Designing a minibinder for mitochondrial cardiolipin hydrolase from Polyneoptera

Target sequence: MFFTDKGVECKDDCYKKNICSKKEGCAYQNLRRLVNLFESSTKTLDICIYLLTSKQMAEAISKVKRKGVKVRIIADGDMSFCSGSQIDILRREGVFVRTKKSPFLMHHKFAIIDNNILINGSCNWTMQGLTGNWDNILVTSVPDIVQPYSEHFNMLWKEFSEQSVLRLI

Starting binder sequence: SKKGKRIKIIMEFPFEDKDGNQLYIKFEFEVENDKKLIEKFEKLFEELDELLRKLKKNGVSLEEIRRILREKVKKFLKKL

Modelled complex:
């Protein structure tokens, strides 16, 4: 999947109606494809993400969690609490979330579906990234590519810890 | 006015049991919406979070961690 700054020309209706006049690079059709991939999860969904603010992607994750899929998120500690982040909302819904205190960024942007499908790319899971940035996302089920990412995720999962939360209501 | 407006402060501290279940030690406070008071609770939160990390590293049981955190909160409330 390829994303360009021409994504700002796309309309929200492309996503809602699943109809787009653009033949290539439609940001909302790409978003639809990502949502459909997440919703295809049946057993596990493992996510490493720097910044997640897309409500459509967060809702897809929440939906598969409600279906009984084991969802694990490794997130950046600082970005998890930035304005618009969906990470805390997902955590309160029972999604397992781990972070690490570090001066360095957890800058990955990948997901592993059922230990079988890898989604990996340059794109933060934000509407700006999906509509305005030059970004790419590779989707593959090649075992020799997917398996190292699963091993790396599990290593990070052991290294990172669950985050304490303070809320003011 | 302070008299009609209160806020809830909710603190959640994660713990994973021996079976892999995600559990939380929760504290809930209802306080006046006062900036200085809220800052004291924010400092308490940071102190409790640091203490939790140390206790987990040392293999302290959930029951003991809960007791230790509760005692810290109890002492904090007496000093308000």
């Amino acid at each position: 999947m390829f994303f360009t700054d021409k994504g700002v020309e796309c309309k929200d209706d492309c996503y809602k109606k699943n109809i787009c006049s653009k033949k290539e690079g439609c940001a909302y059709q790409n978003l639809r494809r990502l949502v459909n991939l997440f919703e295809s999860s049946t057993k596990t969904l493992d996510i490493c993400i720097y910044l997640l603010t897309s409500k459509q992607m967060a809702e897809a994750i929440s939906k598969v969690k409600r279906k009984g899929v084991k969802v694990r998120i490794i997130a950046d500690g600082d970005m998890s609490f930035c304005s618009g982040s969906q990470i805390d909302i997902l955590r309160r819904e029972g999604v397992f979330v781990r972070t690490k205190k570090s001066p360095f960024l957890m800058h990955h942007k990948f997901a592993i579906i059922d230990n079988n499908i890898l989604i990996n790319g340059s794109c933060n899971w934000t509407m700006q990234g999906l509509t305005g940035n030059w970004d790419n996302i590779l989707v593959t089920s090649v075992p020799d590519i997917v398996q190292p990412y699963s091993e790396h995720f599990n290593m990070l999962w052991k290294e990172f810890s669950e985050q304490s939360v303070l809320r003011l209501i | 006015s302070k008299k009609g407006k209160r806020i809830k402060i909710i603190m959640e501290f994660p713990f994973e049991d021996k079976d892999g279940n995600q559990l939380y030690i929760k504290f809930e406070f209802e306080v006046e919406n006062d900036k200085k008071l809220i800052e004291k609770f924010e400092k308490l939160f940071e102190e409790l979070d640091e203490l939790l990390r140390k206790l987990k590293k040392n293999g302290v049981s959930l029951e003991e961690i809960r007791r230790i955190l509760r005692e810290k909160v109890k002492k904090f409330l007496k000093k308000l």

All structures and effects on binding described here come from computer models, and none has been tested experimentally.

Q: Step 1 substitutes L to K at position 52, in the first helix of the starting binder, which has no reliable placement on the target. Is this predicted to be beneficial, detrimental or neutral?

A: Neutral. K52 only grazes target S164, probably too little to anchor the binder. The starting design remains the parent, meaning the best design so far.

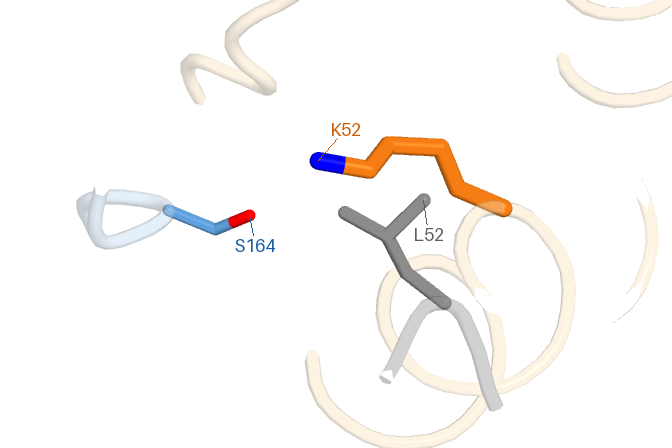
L to K at position 52 near target S164, with the old side chain in gray, the new one in orange and target residues in blue. The close-ups each come from a single predicted structure, whose polar contacts are dashed; the text goes by what most predictions agree on, which may be fewer bonds.

Q: Step 2 substitutes E to L at position 12 and F to N at 13, in the first strand, and F to H at 45, in the first helix. None has defined contacts yet. Would you keep this variant or drop it?

A: Drop it; predicted binding suffers. The binder still finds no settled position, so contacts cannot explain the decline.

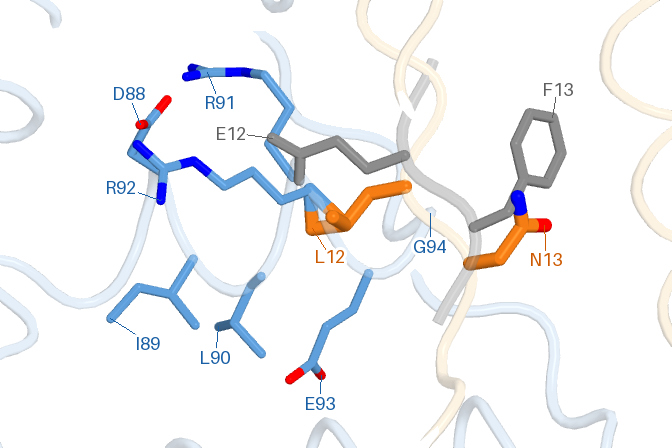
E to L at position 12 and F to N at 13 near target D88 to G94, with the old binder overlaid on the new pose.

Q: Step 3 substitutes Y to N at position 24, in the second strand, and F to I at 45, both without known target partners. How does this alter the modeled interaction?

A: It is diminished, and the parent stays. Placement remains uncertain. Losing aromatic surface may matter, but neither substitution can be singled out.

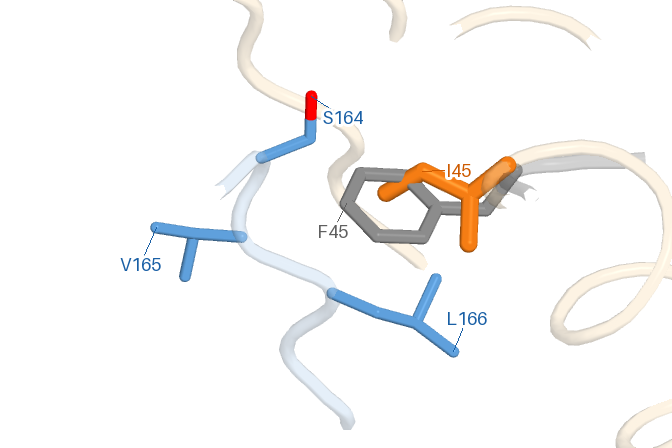
F to I at position 45 near target S164, V165 and L166, with the old binder overlaid on the new pose.

Q: Step 4 substitutes E to F at position 12 and F to V at 15, first-strand residues with no established contacts. Is predicted binding weaker or stronger?

A: Stronger, and this becomes the parent. The binder now has a defined pose. F12 lies against target R91, R92 and V165 and forms a backbone hydrogen bond with V165, while V15 makes no lasting contact. The ring plausibly suits valine and the hydrocarbon stems of the arginines, although the two substitutions are not tested separately.

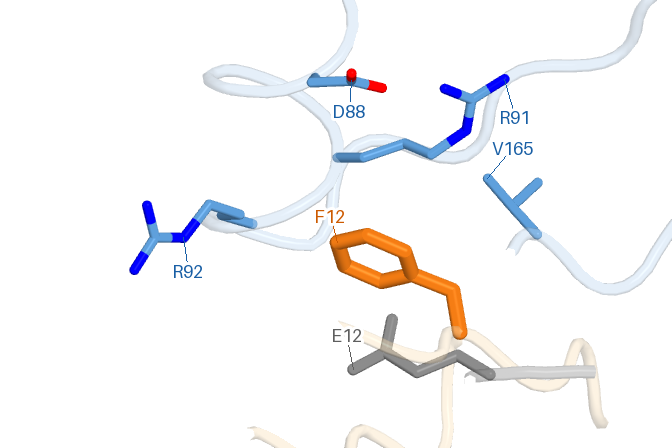
E to F at position 12 beside target D88, R91, R92 and V165.

Q: Step 5 substitutes K to R at position 43, a first-helix residue with no regular target contact. Which label fits the prediction: beneficial, detrimental or neutral?

A: Neutral, so the parent is unchanged. R43 also stays clear of the target, and exchanging positive residues away from the interface probably matters little.

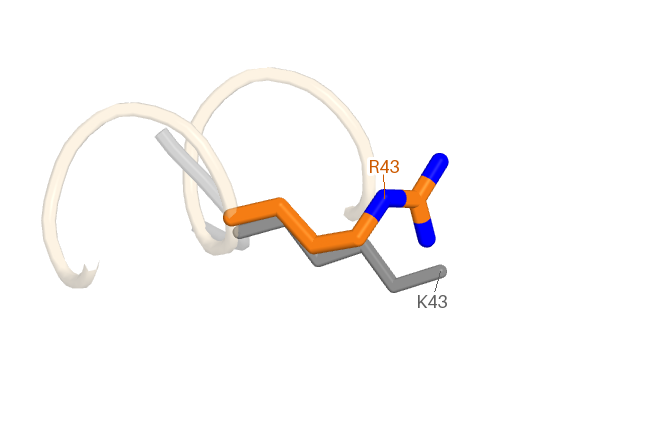
K to R at position 43, with no target residue close enough to draw.

Q: Step 6 substitutes E to K at position 42, where the first helix rests on target L166. Keep it or drop it?

A: Either way; predicted binding doesn't shift, and the parent stays. K42 also rests on L166. The contact probably uses the hydrocarbon stem that both residues share, whatever the charge at the tip.

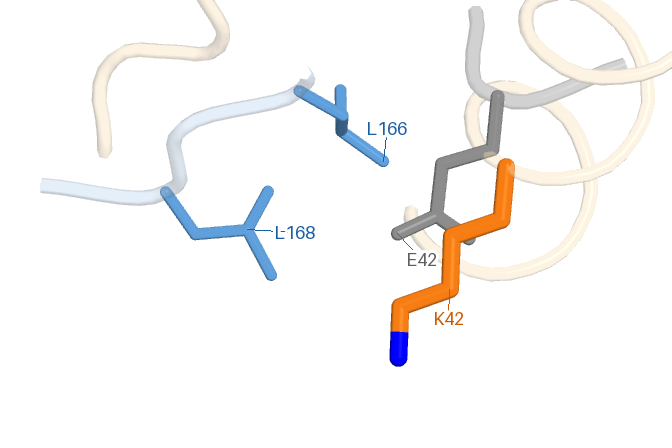
E to K at position 42 beside target L166 and L168.

Q: Step 7 substitutes F to P at position 12 and Q to A at 22. F12 meets target R91, R92 and V165, and Q22, in the second strand, touches target F96. What happens to the computed interaction?

A: It is greatly diminished, and the variant is dropped. No dependable pose remains. Proline lacks both the aromatic ring and the backbone NH used in strand pairing, a likely cause, though shortening residue 22 may contribute.

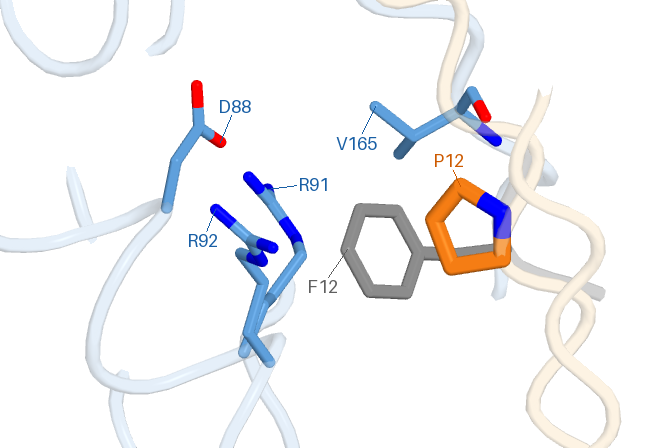
F to P at position 12 near target D88, R91, R92 and V165, with the variant overlaid on the parent's pose.

Q: Step 8 substitutes I to P at position 9, I to V at 10 and D to N at 49. In the first strand, I9 touches target L168, while I10 touches target R92 and I169 and pairs its backbone with R167. D49, in the first helix, hydrogen bonds to target S164. Weaker or stronger in the model?

A: Weaker, so the parent stays. The binder's placement becomes uncertain. Proline may distort the pairing strand, but the other substitutions could share the blame.

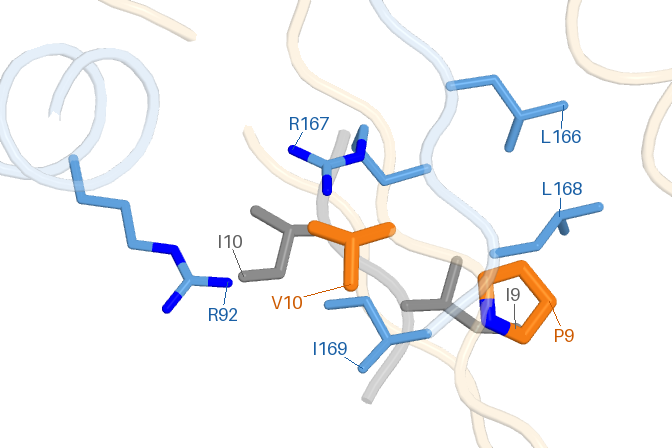
I to P at position 9 and I to V at 10 near target R92 and L166 to I169.

Q: Step 9 substitutes I to M at position 10, F to R at 12 and F to N at 45. I10 and F12 pair with the target strand and touch target R92, and F45 covers target S164, V165 and L166. Is the expected effect beneficial, detrimental or neutral?

A: Strongly detrimental, and nothing is carried forward. The model can no longer place the binder reliably. R12 would bring positive charge near target R91 and R92, and N45 would give up a broad nonpolar contact; either could be responsible.

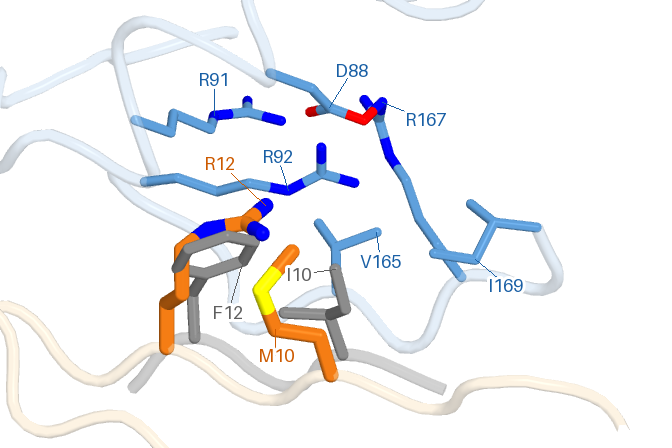
I to M at position 10 and F to R at 12 near target R91, R92, V165, R167 and I169.

Q: Step 10 substitutes K to H at position 3, I to T at 7 and Y to M at 24. K3 sits in a loop off the interface, and I7, in the first strand, brushes target L168 and I169. Y24 lies on target R91 and F96 and hydrogen bonds to the V97 backbone. Would you keep or drop the variant?

A: Keep it as the new parent; predicted binding improves greatly. H3 and T7 behave much like their predecessors, while M24 settles against target G94 and F96. Binder E16 gains a salt bridge with target K70. Binder I10, P14 and K56 lose, respectively, packing against target R92, packing against S164 and a salt bridge with E162. Flexible methionine may let the binder seat better, but its share of the gain is not isolated.

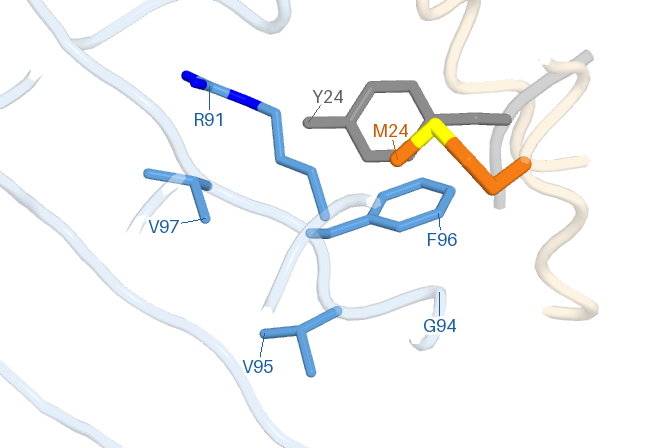
Y to M at position 24 beside target R91 and G94 to V97.

Q: Step 11 substitutes M to F at position 24 and E to R at 28, both in the second strand. M24 touches target G94 and F96, and E28 forms a salt bridge with target R92. How is the predicted interaction altered?

A: It is sharply diminished, and the parent stays. The pose is no longer trustworthy. Charge reversal likely turns attraction to R92 into repulsion. F24 may also fit poorly, although tyrosine there allowed a defined pose.

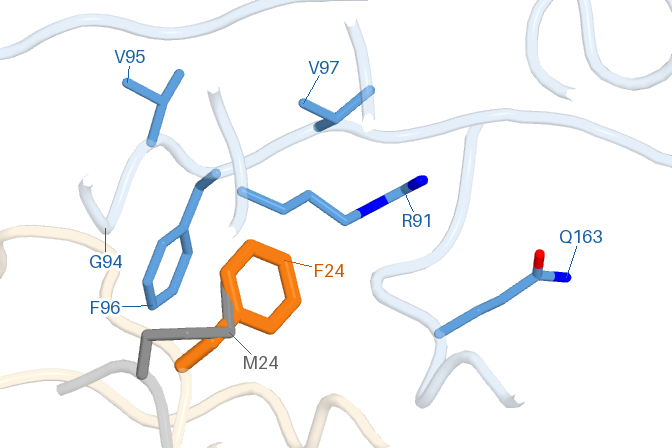
M to F at position 24 near target R91, G94 and F96, with the variant overlaid on the parent's pose.

Q: Step 12 substitutes E to Q at position 63, in the second helix and away from the target. Is the binder predicted to be weaker or stronger?

A: Stronger, giving a new parent. Q63 makes no steady contact either, so the interface does not explain the gain.

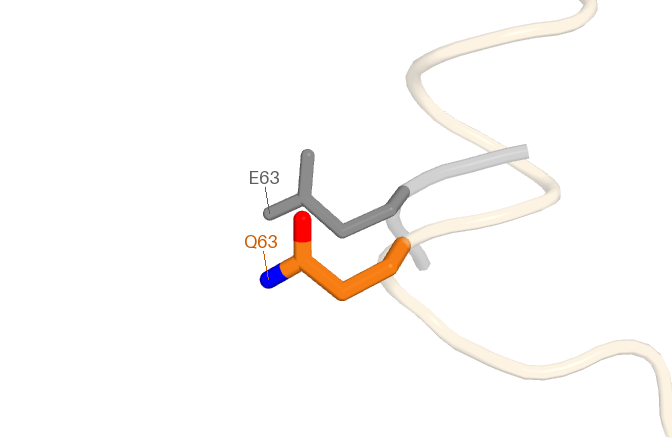
E to Q at position 63, with no target residue close enough to draw.

Q: Step 13 substitutes K to R at position 8 and E to Y at 16, both in the first strand. K8 pairs its backbone with target I169. E16 forms a salt bridge with target K70 but also sits near the like-charged target E162. Is the prediction beneficial, detrimental or neutral?

A: Highly detrimental, so the parent stays. The binder loses its defined placement. Tyrosine cannot keep the salt bridge, which may matter, though R8 cannot be cleared.

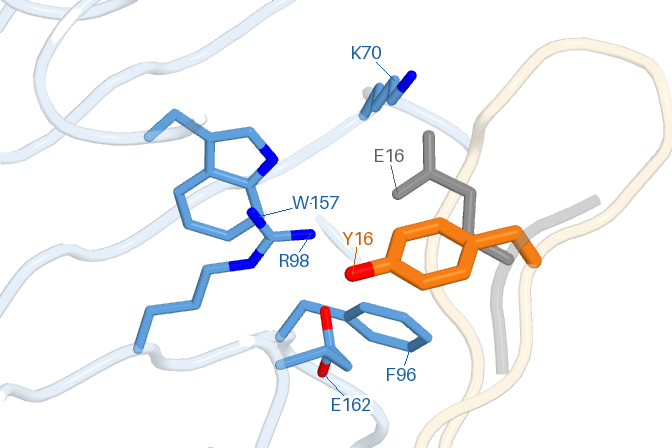
E to Y at position 16 near target K70, F96, R98 and E162, with the variant overlaid on the parent's pose.

Q: Step 14 substitutes T to Y at position 7, which just brushes target I169. Keep or drop?

A: Either way; computed binding holds about level, and T7 stays. Y7 leans on target L168, but this contact at the edge of the interface seems to add little.

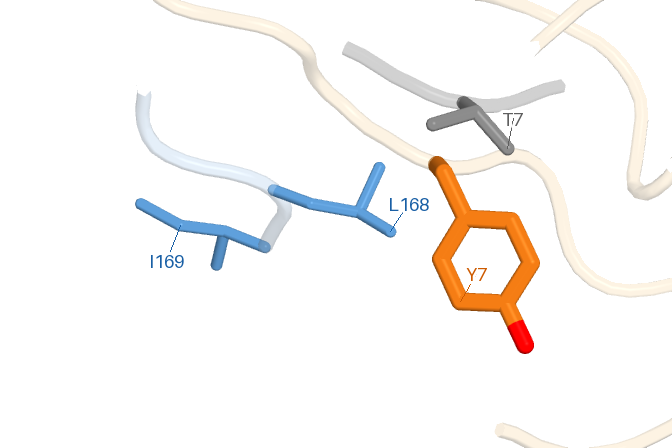
T to Y at position 7 beside target L168 and I169.

Q: Step 15 substitutes K to R at position 56, a first-helix residue that grazes target E162. What does this do to the modeled interaction?

A: It is diminished, and K56 stays. R56 likewise only skims E162. Elsewhere, binder K8 now lies near target R92, and repulsion between these positive charges may account for the loss.

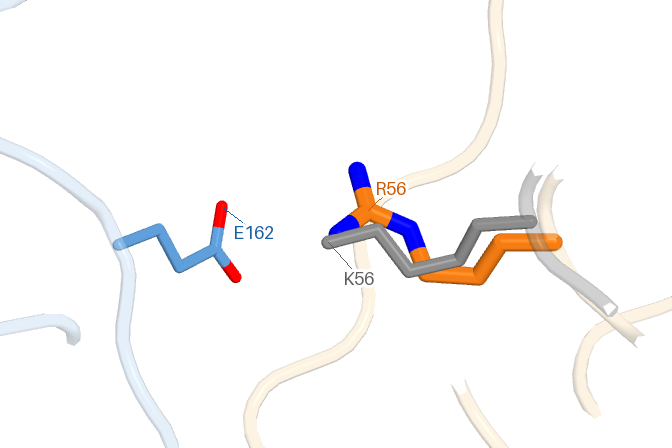
K to R at position 56 near target E162.

Q: Step 16 substitutes K to T at position 26 and I to V at 38. K26, in the second strand, lightly touches target R92, and I38, in the first helix, rests on target L168. Weaker or stronger, by prediction?

A: Stronger, and both substitutions enter the parent. T26 has no lasting contact, V38 still rests on L168, and binder F12 now also reaches target D88. Removing a positive charge near R92 may help, as may the smaller residue at 38.

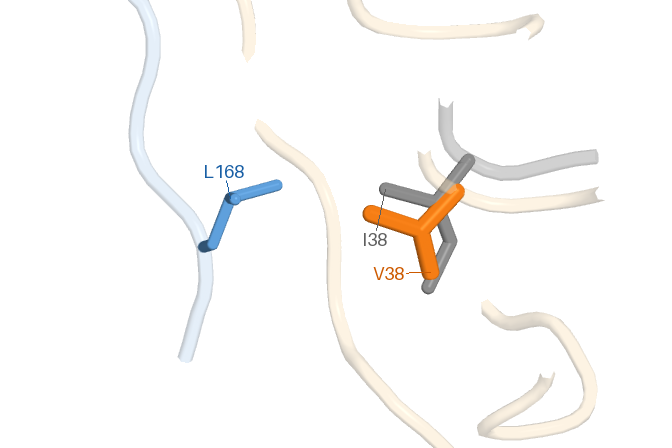
I to V at position 38 beside target L168.

Q: Step 17 substitutes K to F at position 8, I to Y at 10 and Q to I at 22. K8 and I10 form backbone hydrogen bonds with target I169 and R167, respectively, and Q22 touches target F96. Would you label the predicted effect beneficial, detrimental or neutral?

A: Severely detrimental, and the parent stays. No convincing pose is found. Bulky rings may crowd the paired strands, though I22 could also play a part.

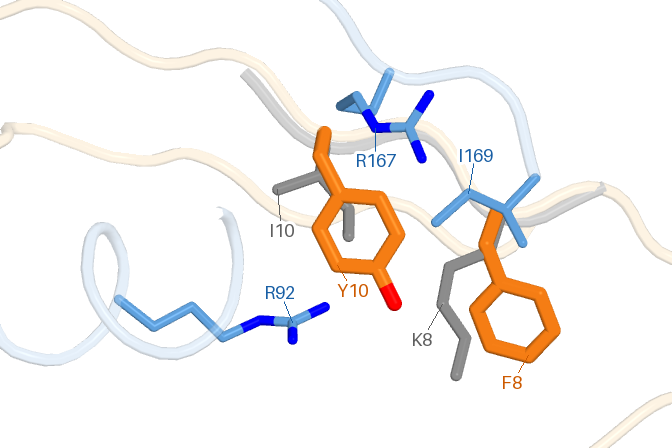
K to F at position 8 and I to Y at 10 near target R92, R167 and I169, with the variant overlaid on the parent's pose.

Q: Step 18 substitutes F to M at position 12, whose ring lies against target D88, R91, R92 and V165. Would you keep this one or drop it?

A: Drop it; predicted binding suffers badly. M12 keeps the backbone hydrogen bond and the contacts with R91, R92 and V165, but misses D88. Binder E16 gains a salt bridge with target R98, and binder G20 and Q22 reach target K70, without making up the loss. This lone substitution suggests that the site needs a broad, flat ring more than just a nonpolar side chain.

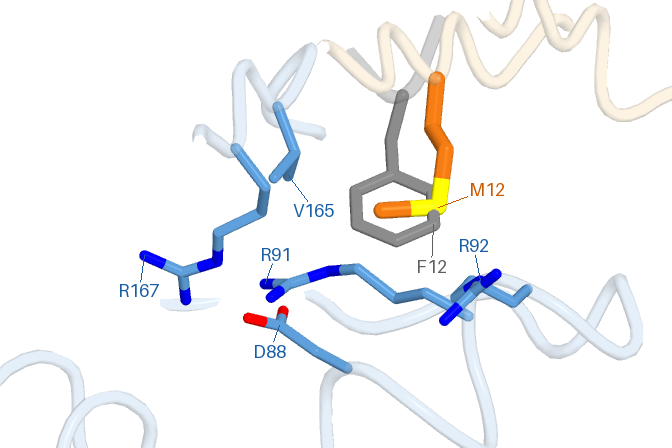
F to M at position 12 beside target D88, R91, R92, V165 and R167.

The best design is the parent from step 16, which carries the substitutions of steps 4, 10, 12 and 16. It has a confidently modeled interface and is predicted to bind far better than the start.

Final binder sequence: SKHGKRTKIIMFFPVEDKDGNQLMITFEFEVENDKKLVEKFEKLFEELDELLRKLKKNGVSLQEIRRILREKVKKFLKKL

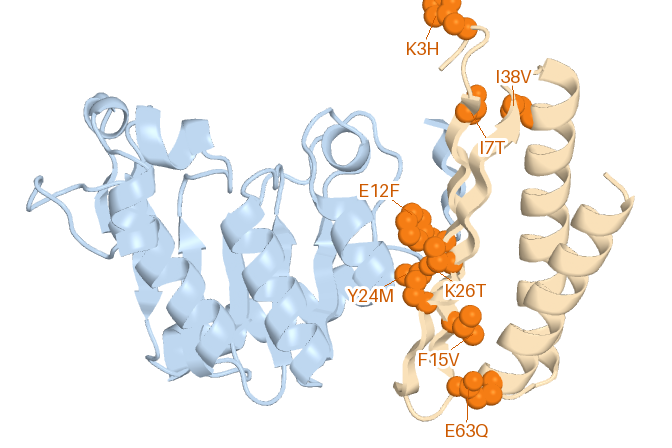
The whole final complex, with the target in pale blue, the binder in pale orange and side chains that differ from the start as orange spheres.

The predictions favor a binder strand that pairs with target V165 to I169 through the backbones of binder positions 8, 10 and 12. Phenylalanine at 12, against the target helix at D88, R91 and R92, is the best-supported side chain choice. Nonpolar binder residues I9, V38, M11 and F45 cover target L168 and L166, while position 42 accepts either E or K. Binder P14, Q22 and M24 gather around target F96, and the acidic E28 and D49 meet target R92 and S164, respectively. Many of these are seen in the model without being tested singly.

The predictions disfavor methionine at 12 and arginine at 56. Less certainly, since these changes come in combinations, they also argue against proline in the pairing strand, bulky rings at 8 and 10, polar residues at 45, loss of the acid at 16, and positive charge facing target R91 and R92.